# Tuning a Minibinder Against a THIF-Type NAD/FAD Binding Fold Domain Protein

The target is a THIF-type NAD/FAD binding fold domain-containing protein from Prymnesiophyceae.

Target sequence: MSTASSGAVVAEATVLNLLPPSKVATGICFLDHMVDQLTSHAMLGVTLRCGLVGEGESAPRFFAPLEDYARELGGQRPHDRDIAVACGTALGLALRAVVKEVEGAAGSAARGMAVFCAPLDEAFAEAKLTLHPPAASCGRCLVSLA

Starting binder sequence: GRRVEVRVRIEADDEIRRAIEILIHFLAHFAVELLREPPGEARLRLSFSFFGFRLDFDLEFDSDDDDDRYRLRLRYDGRSFDYRIR

This is the structural model for those sequences.
Amino acid sequence: MSTASSGAVVAEATVLNLLPPSKVATGICFLDHMVDQLTSHAMLGVTLRCGLVGEGESAPRFFAPLEDYARELGGQRPHDRDIAVACGTALGLALRAVVKEVEGAAGSAARGMAVFCAPLDEAFAEAKLTLHPPAASCGRCLVSLA
Amino acid sequence: GRRVEVRVRIEADDEIRRAIEILIHFLAHFAVELLREPPGEARLRLSFSFFGFRLDFDLEFDSDDDDDRYRLRLRYDGRSFDYRIR
């Protein structure tokens, strides 16, 4: 599990499987859909959630699936950027850890590529992850989307 | 990880602009952490379609540029934008 925060927002991300589905509850329905498409096309099942740490609180109130945080706050959208930043950071950290584990298990060099493309309704995402064998002193990762 | 600062200026309808901004901030931080040091060489290219709109996100790490190690290119509404990430 990887965590990240931005302002009053705390996000948690976990890679459950190398297969969908994902469980995504960011508090922004649009972002939930984009993350679900990204991970589904990347052949990943992740848990991604975030919540707000209120004044005087020590733990975040996590958003429920399909919940829009703006509705909870009376229609204002003051946390859009913080949610995007915290969720992106947490998911990136979680996936980076998996990539490092795969590279370690494959020894000195590994090459993996996953290419996906599928539209869903009016939204879709494509992802291509290409791992290059590390040079003698460093590792390399090429990720591309056509 | 490193602190990521993304400076983006978008001219679009308010709801589309918000969607693009949310997605760009998410993707920038996601990509930087996924490709963080020391990758040597790294690139993340993504394409999203939503509401009849297409966003192309292209983040490239350039180790030969000490001031601008990450270069972000965005394409939307038929236009291209080139930004720096620190």

Every structure and every outcome below is a model's prediction, and none has been tested by experiment.

## Trial 1: Phe30 to Leu, Arg43 to Asn, Leu44 to His

The starting design was the first current lead. Its Phe30, on helix 1, lay against the target's Leu38, Gly88, Leu91, Gly92 and Leu95. On the binder's first strand, Arg43 paired backbone to backbone with the target's Val143 and touched its Leu142, while Leu44 rested on Val143.

This triple mutant was a poorer predicted binder, so the current lead stayed. Leu30 kept only the target's Gly88 and Leu91, Asn43 and His44 held no lasting contact, and the binder adopted a different pose. Leucine's smaller, non-aromatic side chain probably covered less of the nonpolar surface, though the three mutations cannot be separated.

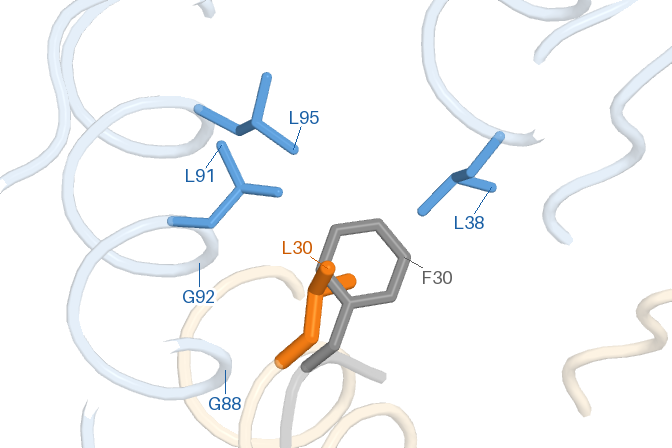
Binder Phe30 to Leu near target Leu38, Gly88, Leu91, Gly92 and Leu95, with the old side chain gray, the new one orange and the target's residues blue. Here and below, any dashes link polar atoms that lie close in one sampled model; the text goes by what most predictions agree on, which may be fewer bonds.

## Trial 2: Ala42 to Ser, Leu44 to Phe, Phe48 to Ala

All three mutations fell on the binder's first strand. Ala42 had no steady target contact, Leu44 rested on the target's Val143, and Phe48 sat against its Met34.

Predicted affinity decreased, and the current lead was kept. In a different pose, Ser42 only grazed the target's Gly112, Phe44 its Met113 and Ala48 its Met34. Replacing Phe48 with a much smaller residue likely gave up nonpolar contact, but its share of the loss is unknown.

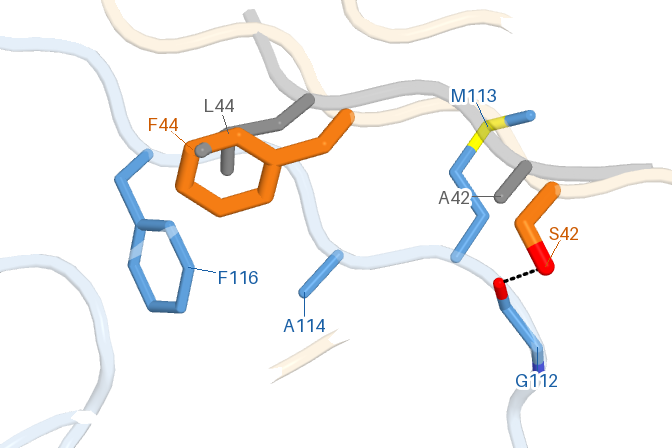
Binder Leu44 to Phe and Ala42 to Ser near target Gly112, Met113, Ala114 and Phe116.

## Trial 3: His25 to Lys, Phe26 to Tyr, His29 to Phe

These mutations sat on helix 1. His25 touched the target's Arg81, and His29 its Val85. Phe26 was surrounded by the target's Leu31, Val35, Ala84, Cys87 and Gly88.

The mutant was expected to hurt binding badly, and the current lead did not change. The model gave no trustworthy pose, so there are no new contacts to interpret. One plausible factor is Tyr26, whose hydroxyl brings a polar group to a largely nonpolar site.

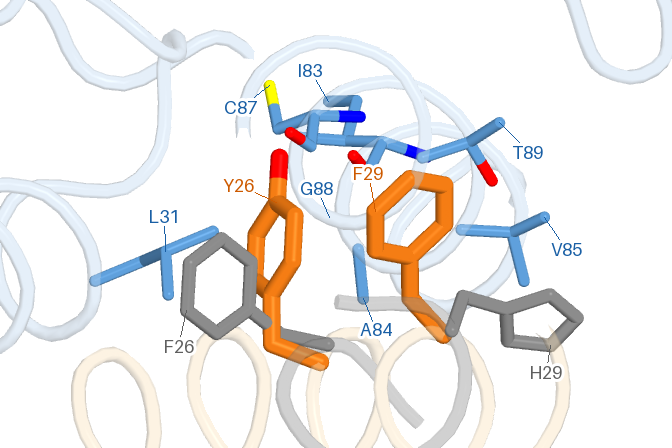
Binder Phe26 to Tyr and His29 to Phe, placed in the earlier pose near target Leu31, Ile83, Ala84, Val85, Cys87, Gly88 and Thr89.

## Trial 4: Pro39 to Ile, Glu41 to Ile, Leu44 to Asn

Pro39, in the loop after helix 1, had no steady contact. On the first strand, Glu41 formed a salt bridge with the target's Arg140, and Leu44 rested on its Val143.

The combination was predicted to diminish binding, leaving the current lead in place. The pose changed: Ile39 lightly touched the target's Glu103, Ile41 touched nothing lasting, and Asn44 brushed its Leu129. Uncharged Ile41 could not keep the salt bridge, which may have contributed to the decline.

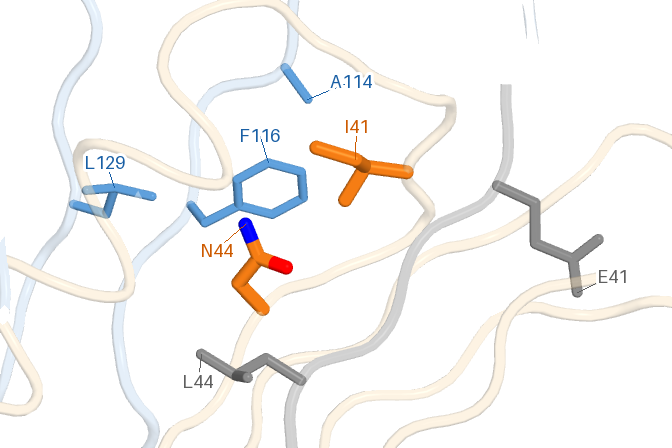
Binder Leu44 to Asn and Glu41 to Ile near target Ala114, Phe116 and Leu129.

## Trial 5: Phe26 to Asp, Leu34 to Thr

Both residues lay on helix 1. Phe26 contacted the target's Leu31, Val35, Ala84, Cys87 and Gly88, and Leu34 contacted its Leu95.

Predicted affinity fell sharply, and the current lead remained. Again the model offered no reliable pose from which to read contacts. Asp26 would put a negative charge among mostly nonpolar neighbors, a likely penalty, although Leu34 to Thr also removed nonpolar surface.

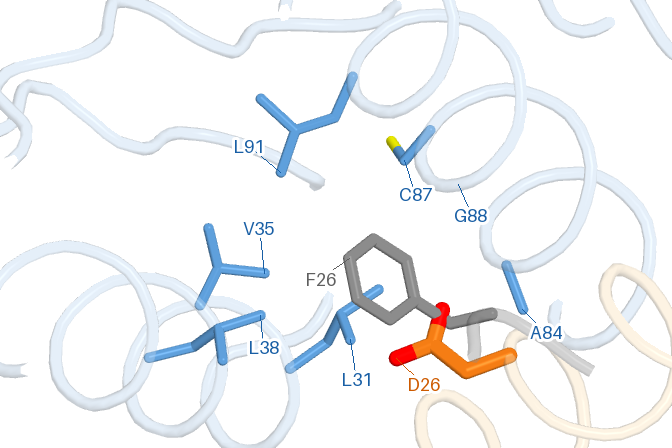
Binder Phe26 to Asp, placed in the earlier pose near target Leu31, Val35, Leu38, Ala84, Cys87, Gly88 and Leu91.

## Trial 6: Arg45 to Gln, Leu46 to Tyr

On the first strand, Arg45 paired through its backbone with the target's Val143 and Leu145 and touched its Ser144. Leu46 lay against the target's Leu38 and Leu145.

The double mutant was a poorer predicted binder than the current lead, which carried on unchanged. After a shift in pose, Gln45 kept its backbone pairing, extended it to the target's Ala146 and hydrogen-bonded to Ser144. Tyr46 met the target's Glu126, Ala127 and Leu145, also pairing with Leu145 through its backbone. These added contacts do not explain the decline.

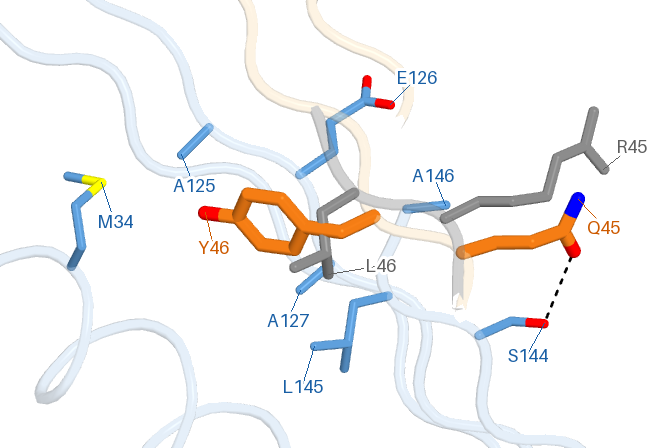
Binder Arg45 to Gln and Leu46 to Tyr near target Met34, Ala125, Glu126, Ala127, Ser144, Leu145 and Ala146.

## Trial 7: Arg45 to Met, Leu46 to Val, Ser49 to Trp

Arg45 paired with the target's Val143 and Leu145 and touched Ser144, while Leu46 met its Leu38 and Leu145. Ser49, farther along the same strand, made only slight contact with the target's Ala123.

Predicted affinity was essentially unchanged, so the current lead was retained. The pose shifted: Met45 paired with and lay against the target's Lys128, Val46 met its Ala127, and Trp49 met its Phe124. The backbone of binder Arg36 gained a hydrogen bond to the target's Arg96, while binder Phe30 lost the target's Leu38. Gains and losses may have roughly balanced.

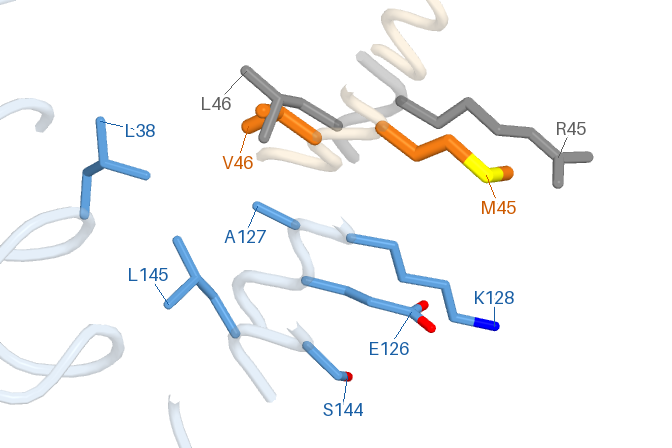
Binder Arg45 to Met and Leu46 to Val near target Leu38, Glu126, Ala127, Lys128, Ser144 and Leu145.

## Trial 8: Phe30 to Tyr, Ala42 to Gly, Leu44 to Met

Binder Phe30 covered the target's Leu38, Gly88, Leu91, Gly92 and Leu95. Ala42 made no steady contact, and Leu44 rested on the target's Val143.

This mutant was expected to hurt binding, and the current lead stood. Tyr30 kept all five of its predecessor's contacts, Gly42 added none, and Met44 only skimmed the target's Gly112, Met113 and Ala114 in a different pose. Contacts at position 30 therefore do not explain the result; tyrosine's polar hydroxyl in a nonpolar setting is one possible cost.

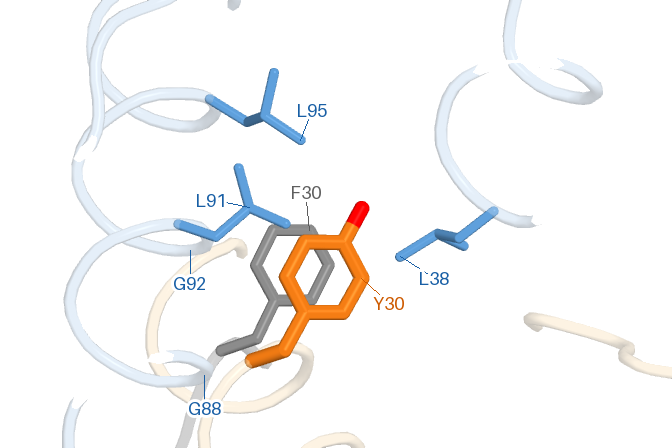
Binder Phe30 to Tyr near target Leu38, Gly88, Leu91, Gly92 and Leu95.

## Trial 9: Phe30 to Ile, Phe50 to Asn

Binder Phe30 had the same five target neighbors as before. Phe50, on the first strand, lay against the target's own Phe30.

Binding was predicted to diminish, and the current lead was not replaced. The pose shifted, leaving Ile30 with only the target's Gly88 and Asn50 with faint touches to its Leu120, Asp121, Glu122 and Ala123. Binder Phe26 gained the target's Leu91 and His29 gained its Gly88, but binder Phe51 lost the target's Phe30. The loss of aromatic, nonpolar surface probably outweighed those gains.

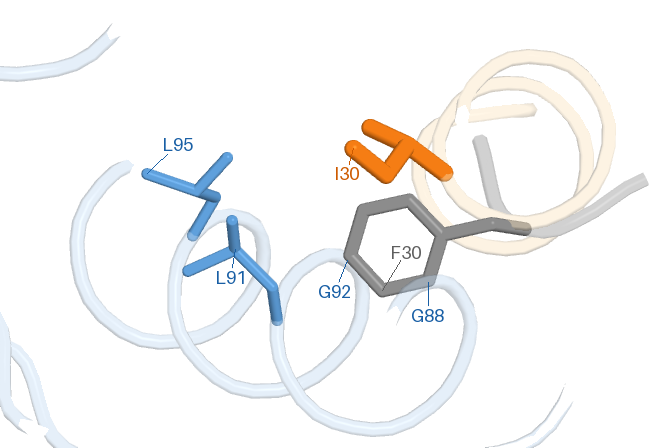
Binder Phe30 to Ile near target Gly88, Leu91, Gly92 and Leu95.

## Trial 10: Glu15 to Asp, Leu23 to Gln

Glu15, on helix 1, made no steady contact. Leu23, on the same helix, lay against the target's Phe30 and Met34.

The pair made a poorer predicted binder, and the current lead held. Asp15 formed a new salt bridge with the target's Arg77, and Gln23 still touched Phe30 and Met34, but the overall pose differed. A polar glutamine probably suits those two nonpolar residues less well than leucine did.

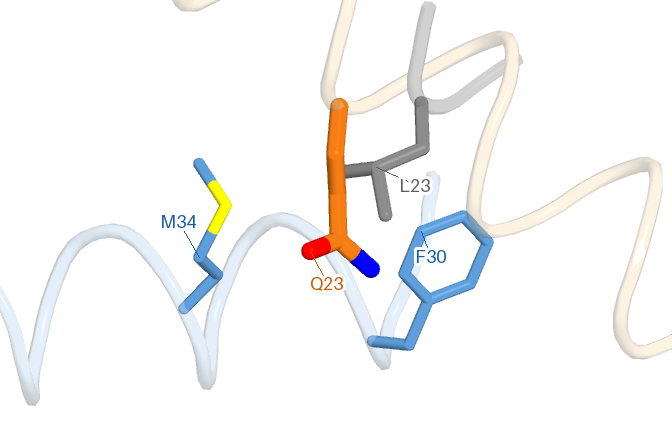
Binder Leu23 to Gln near target Phe30 and Met34.

## Trial 11: Ile22 to Pro, Arg43 to Lys

On helix 1, Ile22 touched the target's Ile28, Leu31 and Asp80. On the first strand, Arg43 paired with the target's Val143 and touched its Leu142.

Predicted affinity decreased, so the current lead was unchanged. The pose shifted: Pro22 kept only the target's Asp80, and Lys43 paired instead with its Thr130. Binder Leu34 gained the target's Leu129, but Arg18 lost its salt bridge with Asp80 and binder Phe30 lost Leu38. Proline's smaller nonpolar surface may have cost contact at position 22.

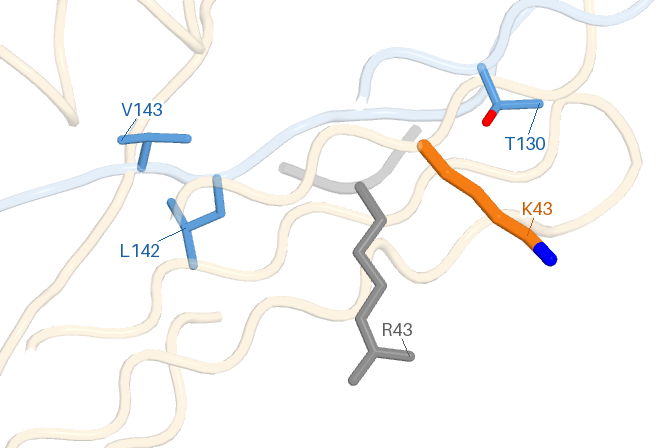
Binder Arg43 to Lys near target Thr130, Leu142 and Val143.

## Trial 12: Ile22 to His, Phe26 to Ser

Ile22 contacted the target's Ile28, Leu31 and Asp80. One helical turn along, Phe26 contacted its Leu31, Val35, Ala84, Cys87 and Gly88.

The double mutant was predicted to bind far more weakly, and the current lead stayed. No dependable pose emerged, so the replacements' contacts are unknown. Both mutations exchanged a nonpolar side chain for a polar one at a largely nonpolar surface, which likely hurt, though neither can be blamed alone.

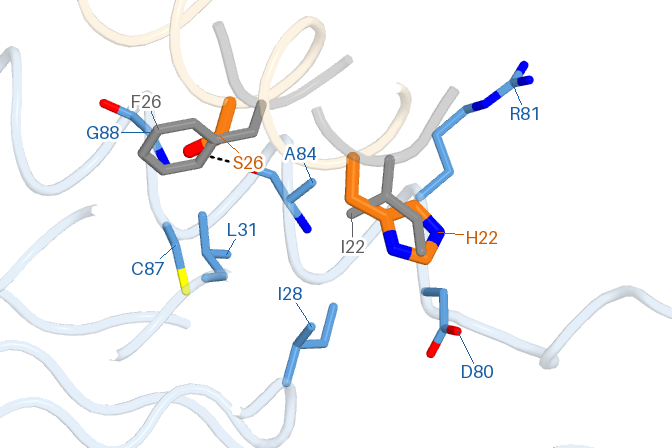
Binder Phe26 to Ser and Ile22 to His, placed in the earlier pose near target Ile28, Leu31, Asp80, Arg81, Ala84, Cys87 and Gly88.

## Trial 13: Pro39 to Asn, Ser49 to Gly

Pro39, in the loop after helix 1, had no steady contact. Ser49, on the first strand, only lightly touched the target's Ala123.

This mutant was a better predicted binder and became the current lead, carrying both mutations forward. With a shifted pose, Asn39 touched the target's Pro134, Gly49 paired backbone to backbone with its Phe124, and the backbone of binder Arg36 hydrogen-bonded to its Arg96. These added contacts probably helped, but the two mutations' contributions cannot be divided.

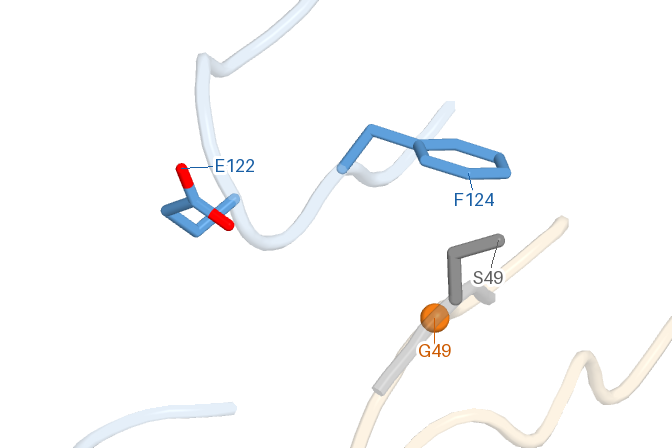
Binder Ser49 to Gly near target Glu122 and Phe124.

## Trial 14: His29 to Asn, Glu33 to Asp, Pro38 to Tyr

On helix 1, His29 touched the target's Val85, and Glu33 touched its Thr89, Gly92 and Leu93. Pro38, in the following loop, barely met the target's Arg96.

The triple mutant was predicted to boost binding and became the current lead, with all three mutations carried forward. Asn29 kept Val85. Asp33 kept Gly92 and Leu93, and its backbone hydrogen-bonded to the target's Arg96. Tyr38's side chain hydrogen-bonded to the backbone of the target's Ala110 and His132 and lay against Leu131 and His132. Binder Arg3 also gained a salt bridge with the target's Asp82, a hydrogen bond to Ser6 and contact with Val85. Tyrosine's mix of aromatic ring and polar hydroxyl plausibly suited this site.

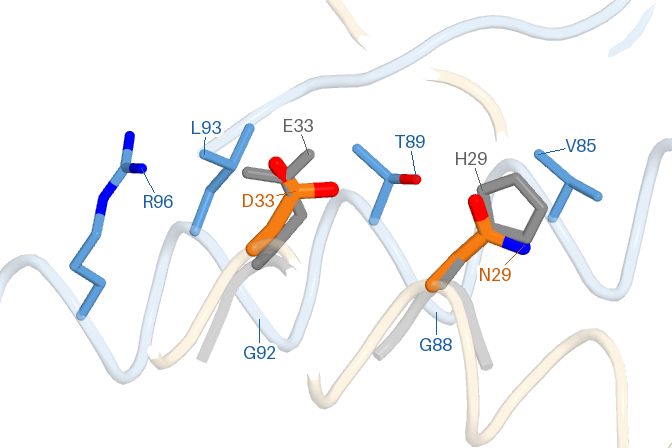
Binder Glu33 to Asp and His29 to Asn near target Val85, Gly88, Thr89, Gly92, Leu93 and Arg96.

## Trial 15: His25 to Tyr, Glu37 to Lys, Phe51 to Leu

His25, on helix 1, touched the target's Arg81. Glu37, in the loop, touched its Arg96 and formed a salt bridge with its Lys100. Phe51, in a later loop, lay against the target's Phe30.

Predicted affinity dropped steeply, and the current lead was kept. In a different pose, Tyr25 met the target's Arg81 and Val85, while Leu51 had no steady contact. Lys37 sat near Arg96, pitting positive charge against positive charge, a likely source of repulsion.

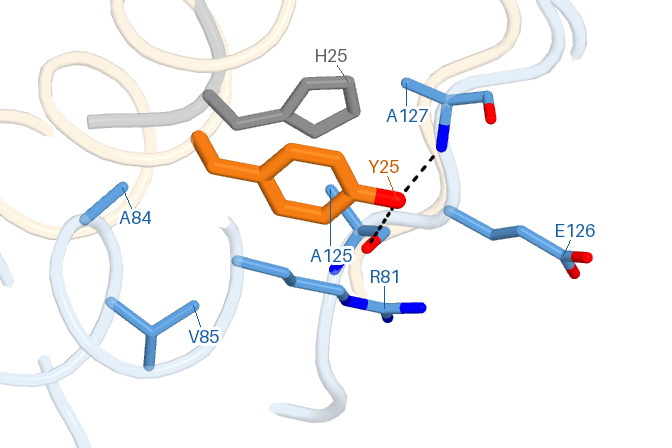
Binder His25 to Tyr near target Arg81, Ala84, Val85, Ala125, Glu126 and Ala127.

## Trial 16: Tyr38 to Ile, Asn39 to Phe, Phe50 to Val

Tyr38 hydrogen-bonded to the backbone of the target's Ala110 and His132 and touched Leu131 and His132. Asn39 lay against the target's Pro134, and binder Phe50 against its Phe30.

The mutant was expected to hurt binding severely, so the current lead remained. Ile38 merely grazed the target's Arg96, Phe39 still met Pro134, and Val50 had slight contact with Phe30 and Ala123. The shifted pose also lost Arg3's bonds to the target's Ser6 and Asp82 and Glu5's salt bridge with its Arg81. Isoleucine's side chain cannot hydrogen-bond as tyrosine's did, which probably contributed.

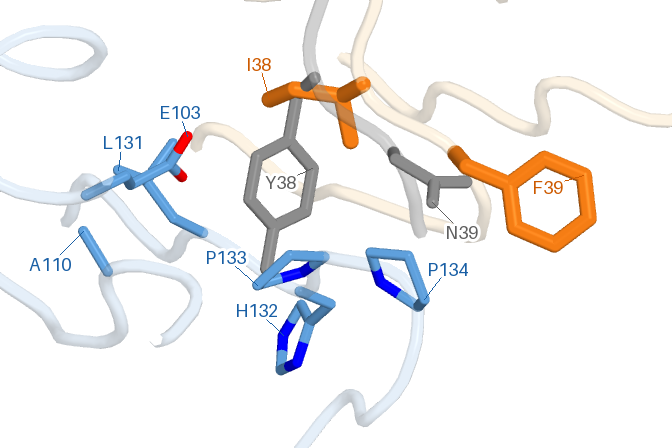
Binder Tyr38 to Ile and Asn39 to Phe near target Glu103, Ala110, Leu131, His132, Pro133 and Pro134.

## Trial 17: Ile22 to Trp, Asp33 to Gln, Phe48 to Ile

Ile22 touched the target's Ile28, Leu31 and Asp80. Asp33 touched its Gly92 and Leu93, with a backbone hydrogen bond to Arg96. Phe48 now covered the target's Met34, Leu38 and Ala125.

This was a much poorer predicted binder, and the current lead was unchanged. Trp22 added the target's Phe30 and Ala84 to its contacts. Gln33 touched Thr89, Gly92 and Leu93 but lost the bond to Arg96, and Ile48 met only Phe30 and Met34. Binder His25 gained a hydrogen bond to the target's Arg81, yet Arg3 lost all its contacts. Tryptophan's bulk may have helped push the binder out of place.

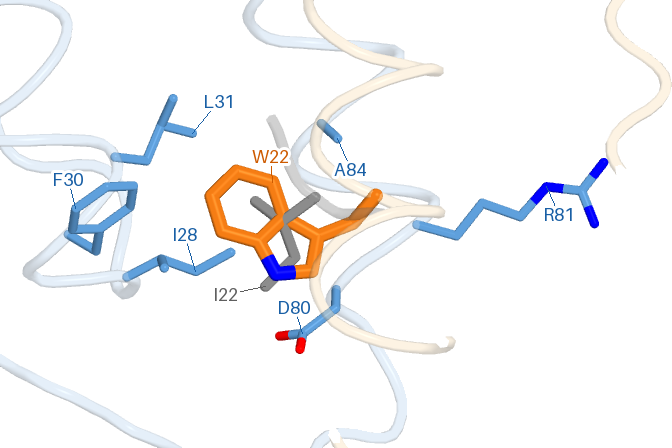
Binder Ile22 to Trp near target Ile28, Phe30, Leu31, Asp80, Arg81 and Ala84.

## Trial 18: Glu37 to Asp, Gly49 to Thr

Glu37 touched the target's Arg96 and held its salt bridge with Lys100. Gly49 paired backbone to backbone with the target's Phe124.

Predicted affinity held about level, and the current lead was retained. Asp37's backbone hydrogen-bonded to the target's Arg96, but the salt bridge with Lys100 was gone, perhaps because aspartate is shorter. Thr49 kept the pairing with Phe124 and added side-chain contact there.

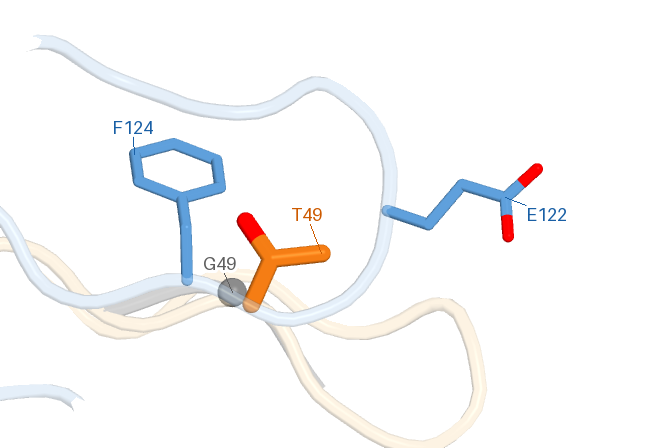
Binder Gly49 to Thr near target Glu122 and Phe124.

## The best design

The best design overall was the mutant from trial 14, combining His29 to Asn, Glu33 to Asp, Pro38 to Tyr, Pro39 to Asn and Ser49 to Gly. It was predicted to bind far better than the starting design.

Final binder sequence: GRRVEVRVRIEADDEIRRAIEILIHFLANFAVDLLREYNGEARLRLSFGFFGFRLDFDLEFDSDDDDDRYRLRLRYDGRSFDYRIR

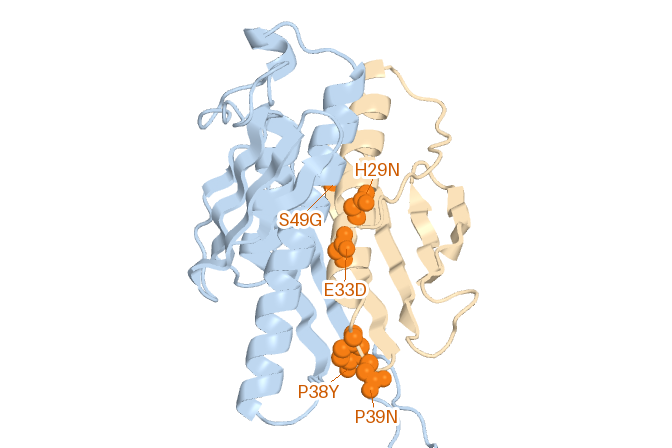
The whole final complex, with the target pale blue, the binder pale orange and the side chains that differ from the start shown as orange spheres.

## What this target wants from a binder

The predictions favor a nonpolar helix 1. Binder Phe26 and Phe30 should stay phenylalanine: every replacement tried there came out worse, though always alongside other mutations. Ile22 and Leu23 also look best kept, with polar replacements avoided at both and proline or bulky tryptophan avoided at 22.

In the loop after the helix, tyrosine at 38 and asparagine at 39 belonged to improved designs. Position 37 favors a negative charge: aspartate was tolerated, while lysine appeared in a much weaker mutant.

The first strand contributes backbone pairing with the target's Phe124, Glu126, Lys128, Thr130 and His132. Glycine suits position 49, but threonine was about as good. Large nonpolar side chains look preferable at 48 and 50, where smaller or polar substitutes accompanied losses. Because most mutations were tested in combination, these are preferences to test, not settled rules.